# Side-chain changes in a minibinder against a dehydratase medium subunit

The target is the dehydratase medium subunit from Desulfofundulus.

Target sequence: MSPVYARWTGERPAVVLMCPGRNVSEVLRREILLGLEEEGVPVVVQEGNGDAEELGHQAARLSPLEVGIGLDGQGKAVIHHRKLRRHQPVFTAHLNLRPEAARIVGTNAARLVKVLPFKSV

Starting binder sequence: DELEEKFKKRLDYLLIVIYQLKEWYNNPEDLIEIAEVIVDLIFYNVENGRYFPIESEEEKKKAKKIADEEFEKFKKELLQ

A model of the two together, with the target as the first chain:
């Protein structure tokens, strides 16, 4: 039997994806967004400063879901949570080395929100 | 109890997620810290009806108690 979920109601609490304003791969960002969309979890993109861990932690603090994703200009992505220490993200991926994992980063951020097992990278 | 069974099933997913994260964390205290985060996410999803409906404050209190008890068991397993 398929799990029966309440859809997000009229309020759309969202994961935040935070990227620098320049020098970030549009392809990687789009793939992360698609991973979240496929899992049905809303996402908002915001601009920020810092490396992936700083971006991800800032994103988590802005998100009503307390989950954030940082993607920096070097292709490093992290999934972070508001209550974790900045240098201890939930998940780290080096998308400059494995760009095919970008969709999975978005998928796993959504799965963290839902508390479902992560997909393999 | 149906509520208890449903919560235990969700907490089993916590175990799976934590084992997947062990590749990234070598320190059991860090794993406990993220496990607390994931338990909070379980409560958030319960409160928003994502897993199954909970419509009363009494049901929320019962769910909180079940999760706290199962989390303490989980912490003991991690620290072994």
């Amino acid at each position: 039997m398929s799990p029966v979920y309440a859809r997000w109601t009229g309020e759309r609490p969202a994961v935040v994806l935070m990227c620098p304003g320049r020098n970030v791969s549009e392809v990687l960002r789009r793939e992360i967004l698609l991973g979240l969309e496929e899992e049905g979890v809303p996402v908002v993109v915001q601009e920020g400063n810092g490396d992936a861990e700083e971006l991800g932690h800032q994103a988590a603090r802005l998100s009503p879901l307390e989950v954030g994703i940082g993607l920096d200009g070097q292709g490093k992505a992290v999934i972070h949570h508001r209550k974790l220490r900045r240098h201890q993200p939930v998940f780290t991926a080096h998308l400059n080395l494995r760009p095919e994992a970008a969709r999975i980063v978005g998928t796993n951020a959504a799965r963290l929100v839902k508390v479902l097992p992560f997909k393999s990278v | 109890d149906e509520l208890e069974e449903k919560f235990k099933k969700r907490l089993d997913y916590l175990l799976i997620v934590i084992y997947q994260l062990k590749e990234w964390y070598n320190n059991p205290e860090d794993l406990i810290e993220i496990a607390e985060v994931i338990v909070d996410l379980i409560f958030y999803n319960v409160e928003n009806g994502r897993y199954f409906p909970i419509e009363s404050e009494e049901e929320k209190k019962k769910a909180k108690k079940i999760a706290d008890e199962e989390f303490e068991k989980f912490k003991k397993e991690l620290l072994q």

All structures and binding effects described here come from computation, not measurement.

## 1. Y25H and D30H

Against the target, Y25H with D30H makes for a far better predicted binder than the starting design, the initial reference. Binder loop residue 25 shifts its hydrogen bonding from the backbone of target Q88 and P89 to that of V90. On helix 2, residue 30 gives up a salt bridge with target R85 and takes over the vacated backbone sites. Engaging more of this backbone may explain the gain. This mutant becomes the reference.

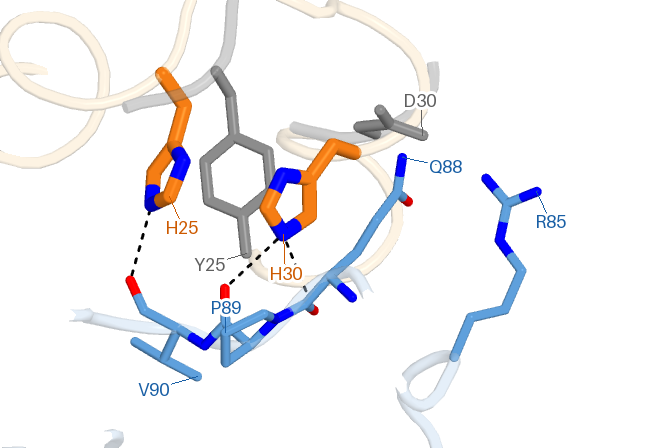
Y25H and D30H beside target R85, Q88, P89 and V90, with old side chains gray, new ones orange and target residues blue. These views use one predicted model apiece and draw its polar contacts as dashes; the description keeps to bonds found in a majority of the models.

## 2. Y13F, H30N, V37S and L41M

The Y13F, H30N, V37S and L41M mutant is predicted to bind far less strongly than the reference. It has no reliable placement on the target. The replaced residues meet target P117, Q88, H81 and L112, respectively, so several patches may suffer at once.

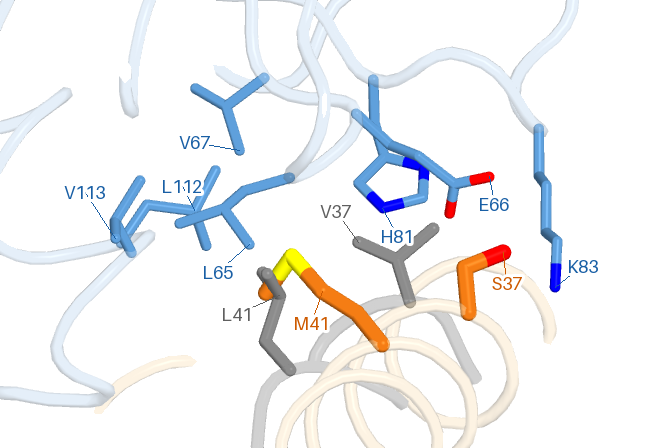
L41M and V37S near target V67, H81 and L112.

## 3. V17F, E33T, L41F and F43V

When V17F, E33T, L41F and F43V are applied, modelled binding weakens sharply. The bound arrangement is uncertain. Threonine cannot keep binder E33's salt bridge to target R85, and the new rings may crowd target F118 and L112.

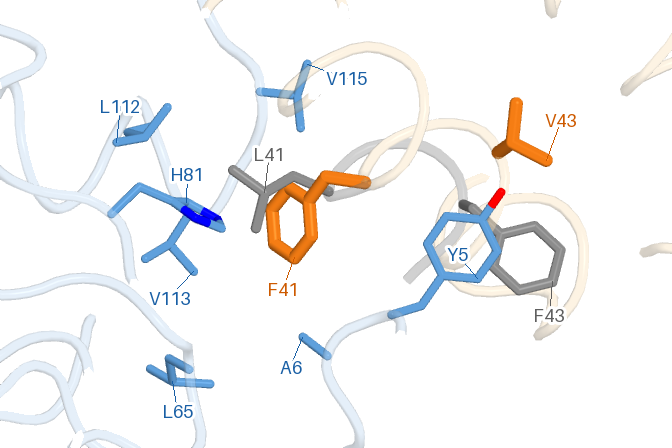
L41F and F43V near target Y5, L65 and L112.

## 4. I38R and F43S

I38R with F43S makes for a much worse predicted binder. No dependable complex emerges. In the reference, helix 2 rests I38 against target L112 and V115, while F43 has no lasting contact. Placing a charge against that nonpolar patch is a plausible cause.

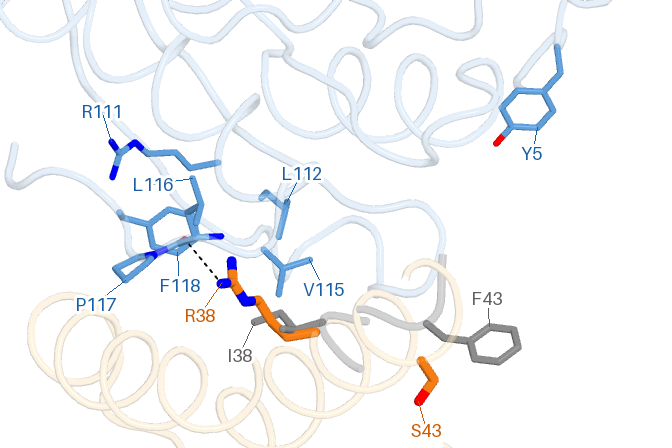
I38R and F43S near target Y5, L112 and V115.

## 5. E47D

The E47D mutant is predicted to bind about as strongly as the reference and is not kept. On helix 2, glutamate has no stable target partner and the shorter aspartate only grazes target Y5, so the interface changes little.

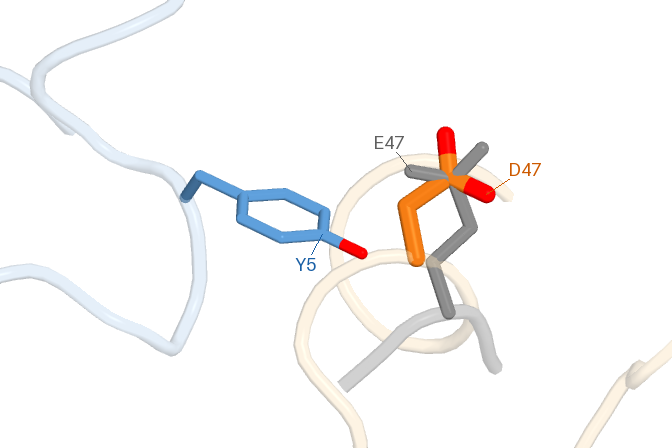
E47D beside target Y5.

## 6. Q20L and H25F

When Q20L and H25F are applied, binding is expected to weaken greatly. The binder's placement is unresolved. In the reference, its Q20 and H25 hydrogen-bond to the backbone of target F118 and V90, respectively. Neither new side chain can do so, which probably contributes.

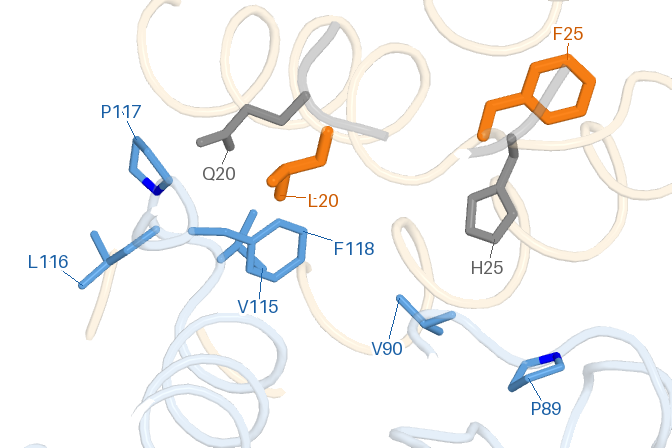
Q20L and H25F laid onto the reference pose, near target V90, P117 and F118.

## 7. H25R and E29A

H25R with E29A makes for a worse predicted binder. Binder residue 25 loses its hydrogen bond to the target V90 backbone and merely brushes Q88, P89 and T92. Alanine removes a salt bridge from helix 2 to target R85. Either loss could be responsible.

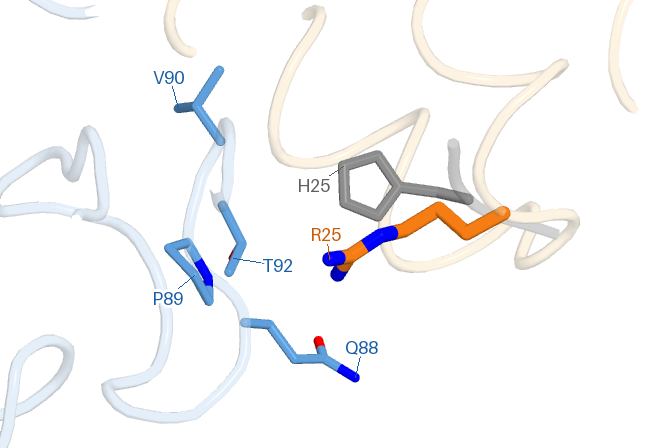
H25R beside target Q88, P89, V90 and T92.

## 8. I16H and F43Y

The I16H and F43Y mutant is computed to bind less strongly than the reference. On helix 1, isoleucine lies against target P117, which the more polar histidine scarcely reaches. Binder residue 43 stays unengaged, so reduced proline packing is the likelier cause, although binder H30 also loses its bond to target Q88.

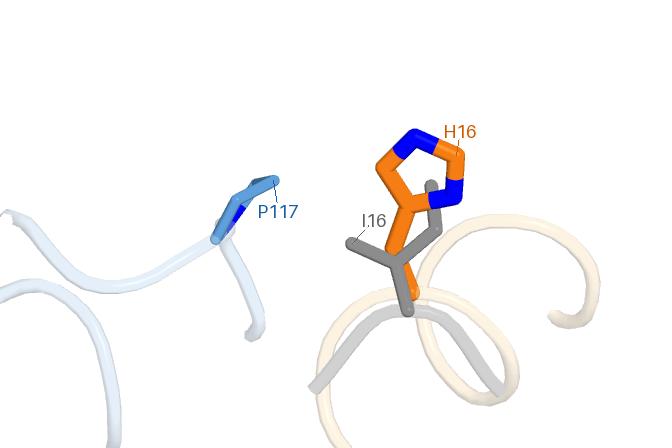
I16H beside target P117.

## 9. I38F and E47Y

When I38F and E47Y are applied, predicted binding falls steeply. Binder F38 still meets target L112 and V115, and Y47 finds no regular partner. Elsewhere, binder H30, Y44 and R50 lose interactions with target Q88, L65 and K114, respectively, suggesting that the added bulk disturbs the fit.

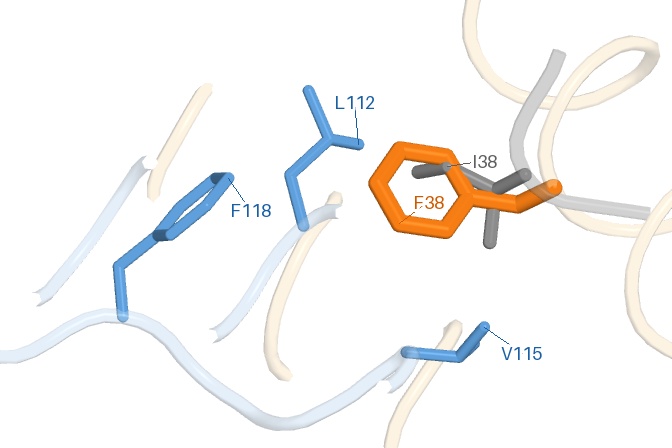
I38F beside target L112, V115 and F118.

## 10. Q20V and Y51W

Q20V with Y51W makes for a far worse binder in the prediction. The mutant has no well-defined binding mode. Binder Q20 and Y51 hydrogen-bond to the backbone of target F118 and K114 in the reference, and removing their amide and hydroxyl may release these anchors.

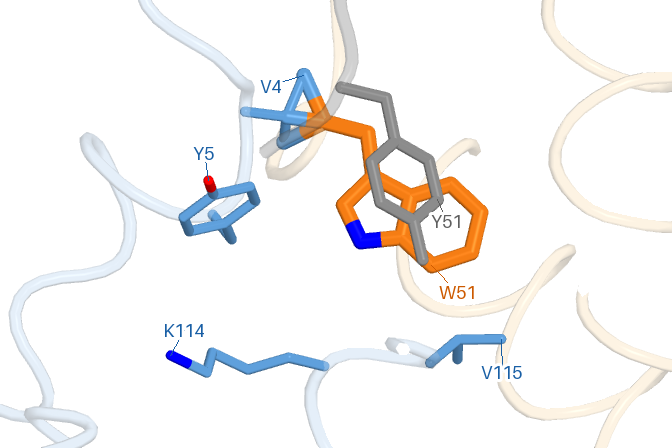
Y51W near target V4, Y5, K114 and V115.

## 11. Y13D and R50A

The Y13D and R50A mutant is predicted to bind more strongly than the reference and replaces it. On helix 1, D13 retains contact with target P117. Binder loop residue 50 leaves target K114 for V4 and Y5, while binder V17 gains packing against target L116 and P117. Removing a positive charge beside a lysine may help, though neither change is tested alone.

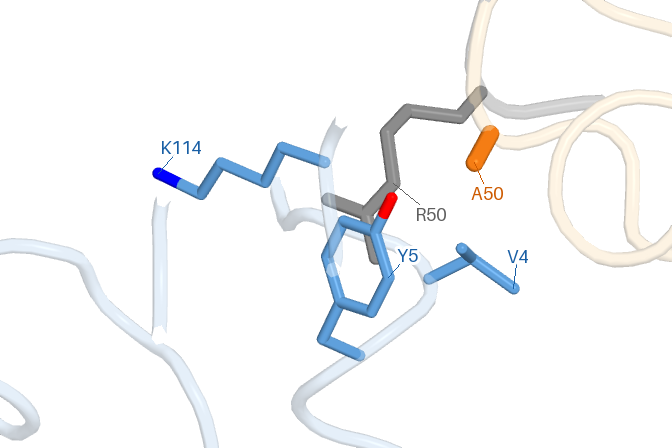
R50A beside target V4, Y5 and K114.

## 12. I34P, L41F and I42L

When I34P, L41F and I42L are applied, binding is expected to weaken severely. No trustworthy docked structure results. The original helix 2 residues cover target L84, V67, L112 and V115. Proline may distort that helix, and phenylalanine may be too wide for position 41.

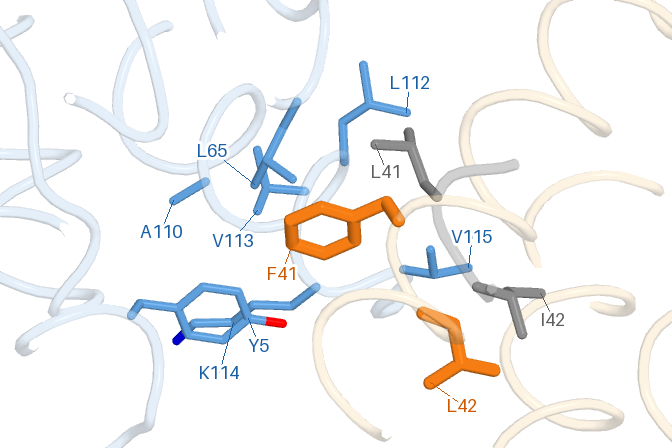
L41F and I42L laid onto the reference pose, near target L65, L112 and V115.

## 13. H30Y, Y44F, N45D and Y51R

Together, H30Y, Y44F, N45D and Y51R make for a worse predicted binder. Binder Y30 bonds to target H87 instead of the Q88 and P89 backbone, and binder D45 loses the asparagine's bonds to target Y5 and V113. Binder F44 adds contact with target W8, and R51 bonds to the backbone of target V113 and K114, but these apparently do not compensate.

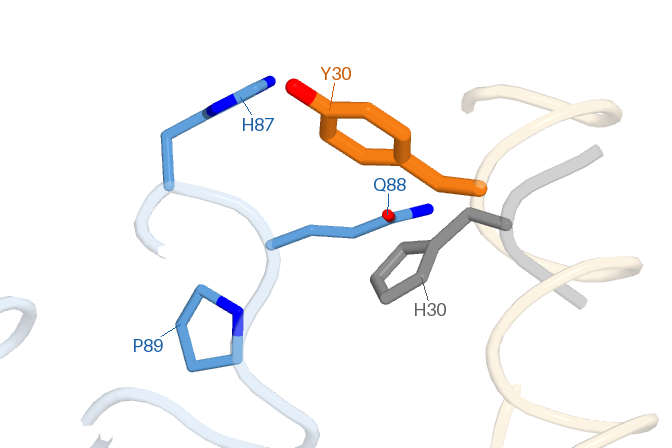
H30Y beside target H87, Q88 and P89.

## 14. I42F

The I42F mutant is predicted to bind more strongly and becomes the reference. The helix 2 side chain still lies against target V115, which binder L14 and L17's predecessor on helix 1, V17, now also reach. The larger ring seems to promote fuller hydrophobic enclosure of this valine.

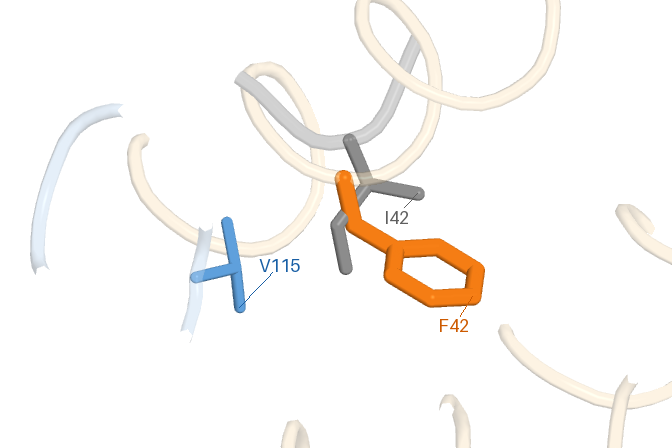
I42F beside target V115.

## 15. I38T and L41W

When I38T and L41W are applied, computed binding drops greatly. The binder cannot be placed with confidence. Both original residues contact target L112. Threonine offers less nonpolar surface there, and tryptophan may not fit beside target V67.

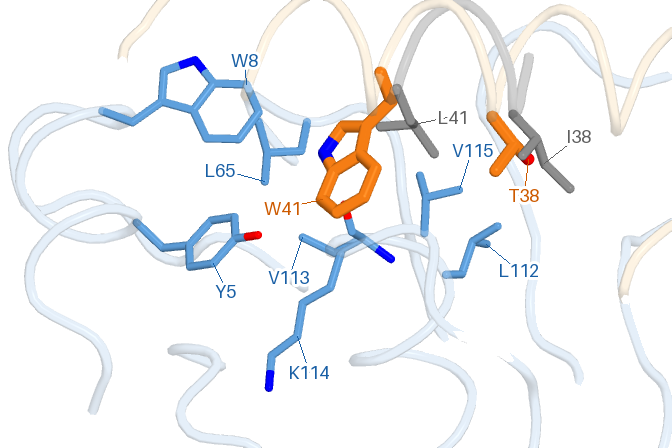
L41W and I38T laid onto the reference pose, near target L65, L112 and V115.

## 16. V17L, W24M, V37I and F43N

V17L, W24M, V37I and F43N make for a better predicted binder, and all are carried forward. On helix 1, L17 keeps contact with target V115 through F118 and extends to L112. Binder M24 and I37 stay against target F91 and H81, respectively, while N43 has no consistent partner. Leucine's longer reach may contribute, but its effect is not isolated.

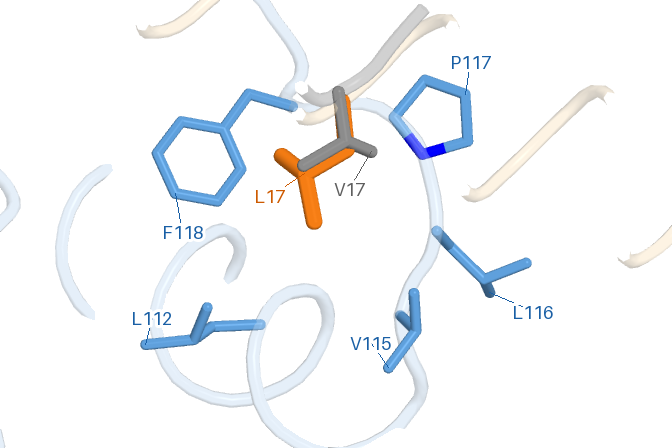
V17L beside target L112 and V115 through F118.

## 17. I34V, F52I and P53D

The I34V, F52I and P53D mutant is expected to bind more strongly and becomes the reference. Binder V34 still meets target L84. In the binder loop, I52 only skims target V4 and R7, and D53 remains unengaged. The contacts do not explain the gain.

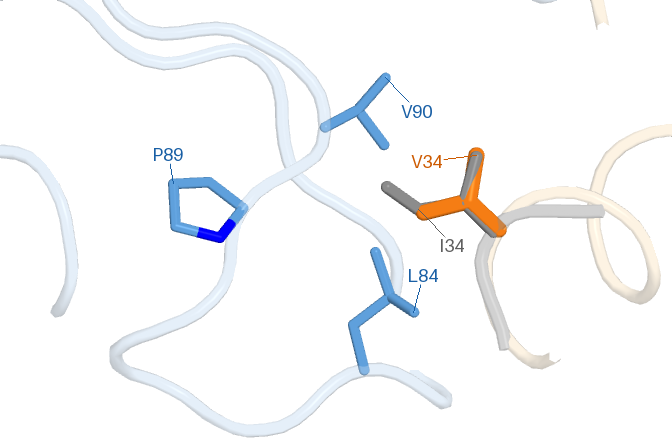
I34V beside target L84, P89 and V90.

## 18. L31T and A63L

When L31T and A63L are applied, predicted binding stays about the same, and the reference stands. These positions, on helices 2 and 3, have no persistent target contact before or after. Binder L41 and Y51 lose interactions with target V67 and K114 without evident cost.

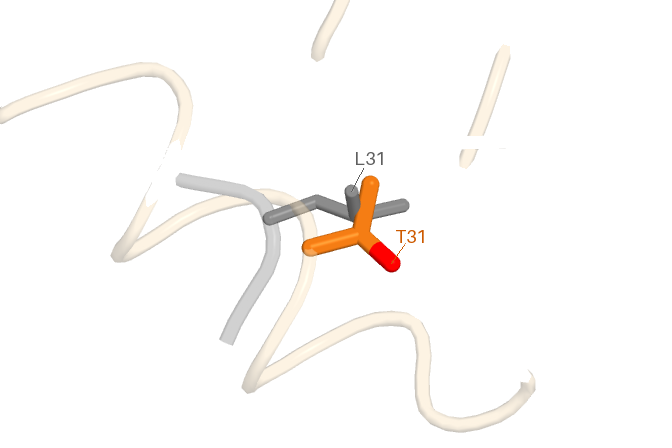
L31T, with no target residue close enough to draw.

## 19. N27D, E33A, V34L and V46I

N27D, E33A, V34L and V46I make for an essentially unchanged predicted binder and are not kept. Binder D27 gains a hydrogen bond to target Q88, L34 reaches target V90, and I46 stays unengaged. These gains may be offset by the loss of binder E33's salt bridge to target R85 and Y51's bond to target K114.

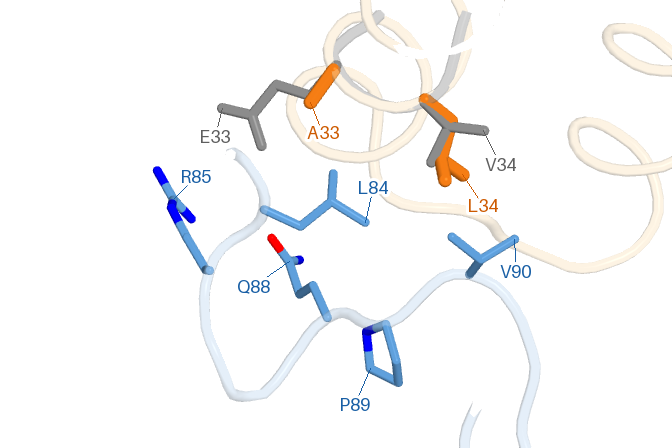
V34L and E33A beside target L84, R85 and V90.

## What the predictions favor

The best design is mutant 17, which accumulates the changes of mutants 1, 11, 14, 16 and 17. It is predicted to bind far better than the start, with a confidently modelled interface.

Final binder sequence: DELEEKFKKRLDDLLILIYQLKEMHNNPEHLIEVAEIIVDLFNYNVENGAYIDIESEEEKKKAKKIADEEFEKFKKELLQ

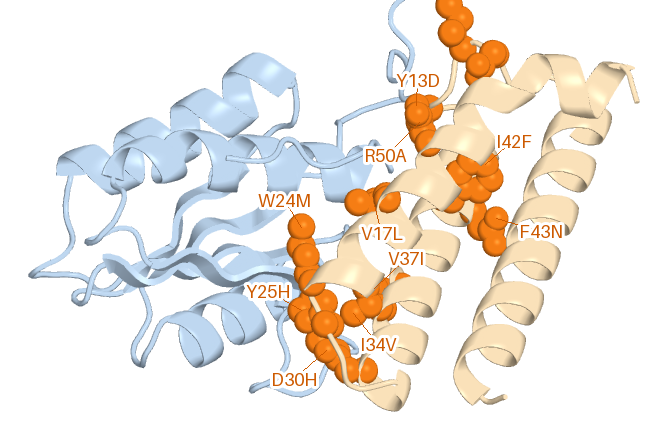
The final complex, with the target pale blue, the binder pale orange and side chains that differ from the start as orange spheres.

The predictions favor hydrophobic cover over target L112 and the V115–F118 loop, supplied by binder L14, I16, L17, L21, I38, L41 and F42. Only phenylalanine at 42 is shown to help on its own. Binder M24, V34, I37 and Y44 extend the packing to target F91, L84, H81 and W8, respectively.

Around this core, they favor side chains that hydrogen-bond to the target backbone: binder Q20 to F118, H25 to V90, H30 to P89, N45 to V113 and Y51 to K114. Acidic binder residues E29, E33 and D40 pair with target R85 or K83, although E33 appears dispensable in one combination. A small residue at binder position 50 suits the target's N-terminal loop.

They disfavor combinations that replace binder L41 with methionine or an aromatic residue, make I38 charged, polar or aromatic, make Q20 nonpolar, or put proline in helix 2. Each of these is tested alongside other changes, so its individual cost remains an inference.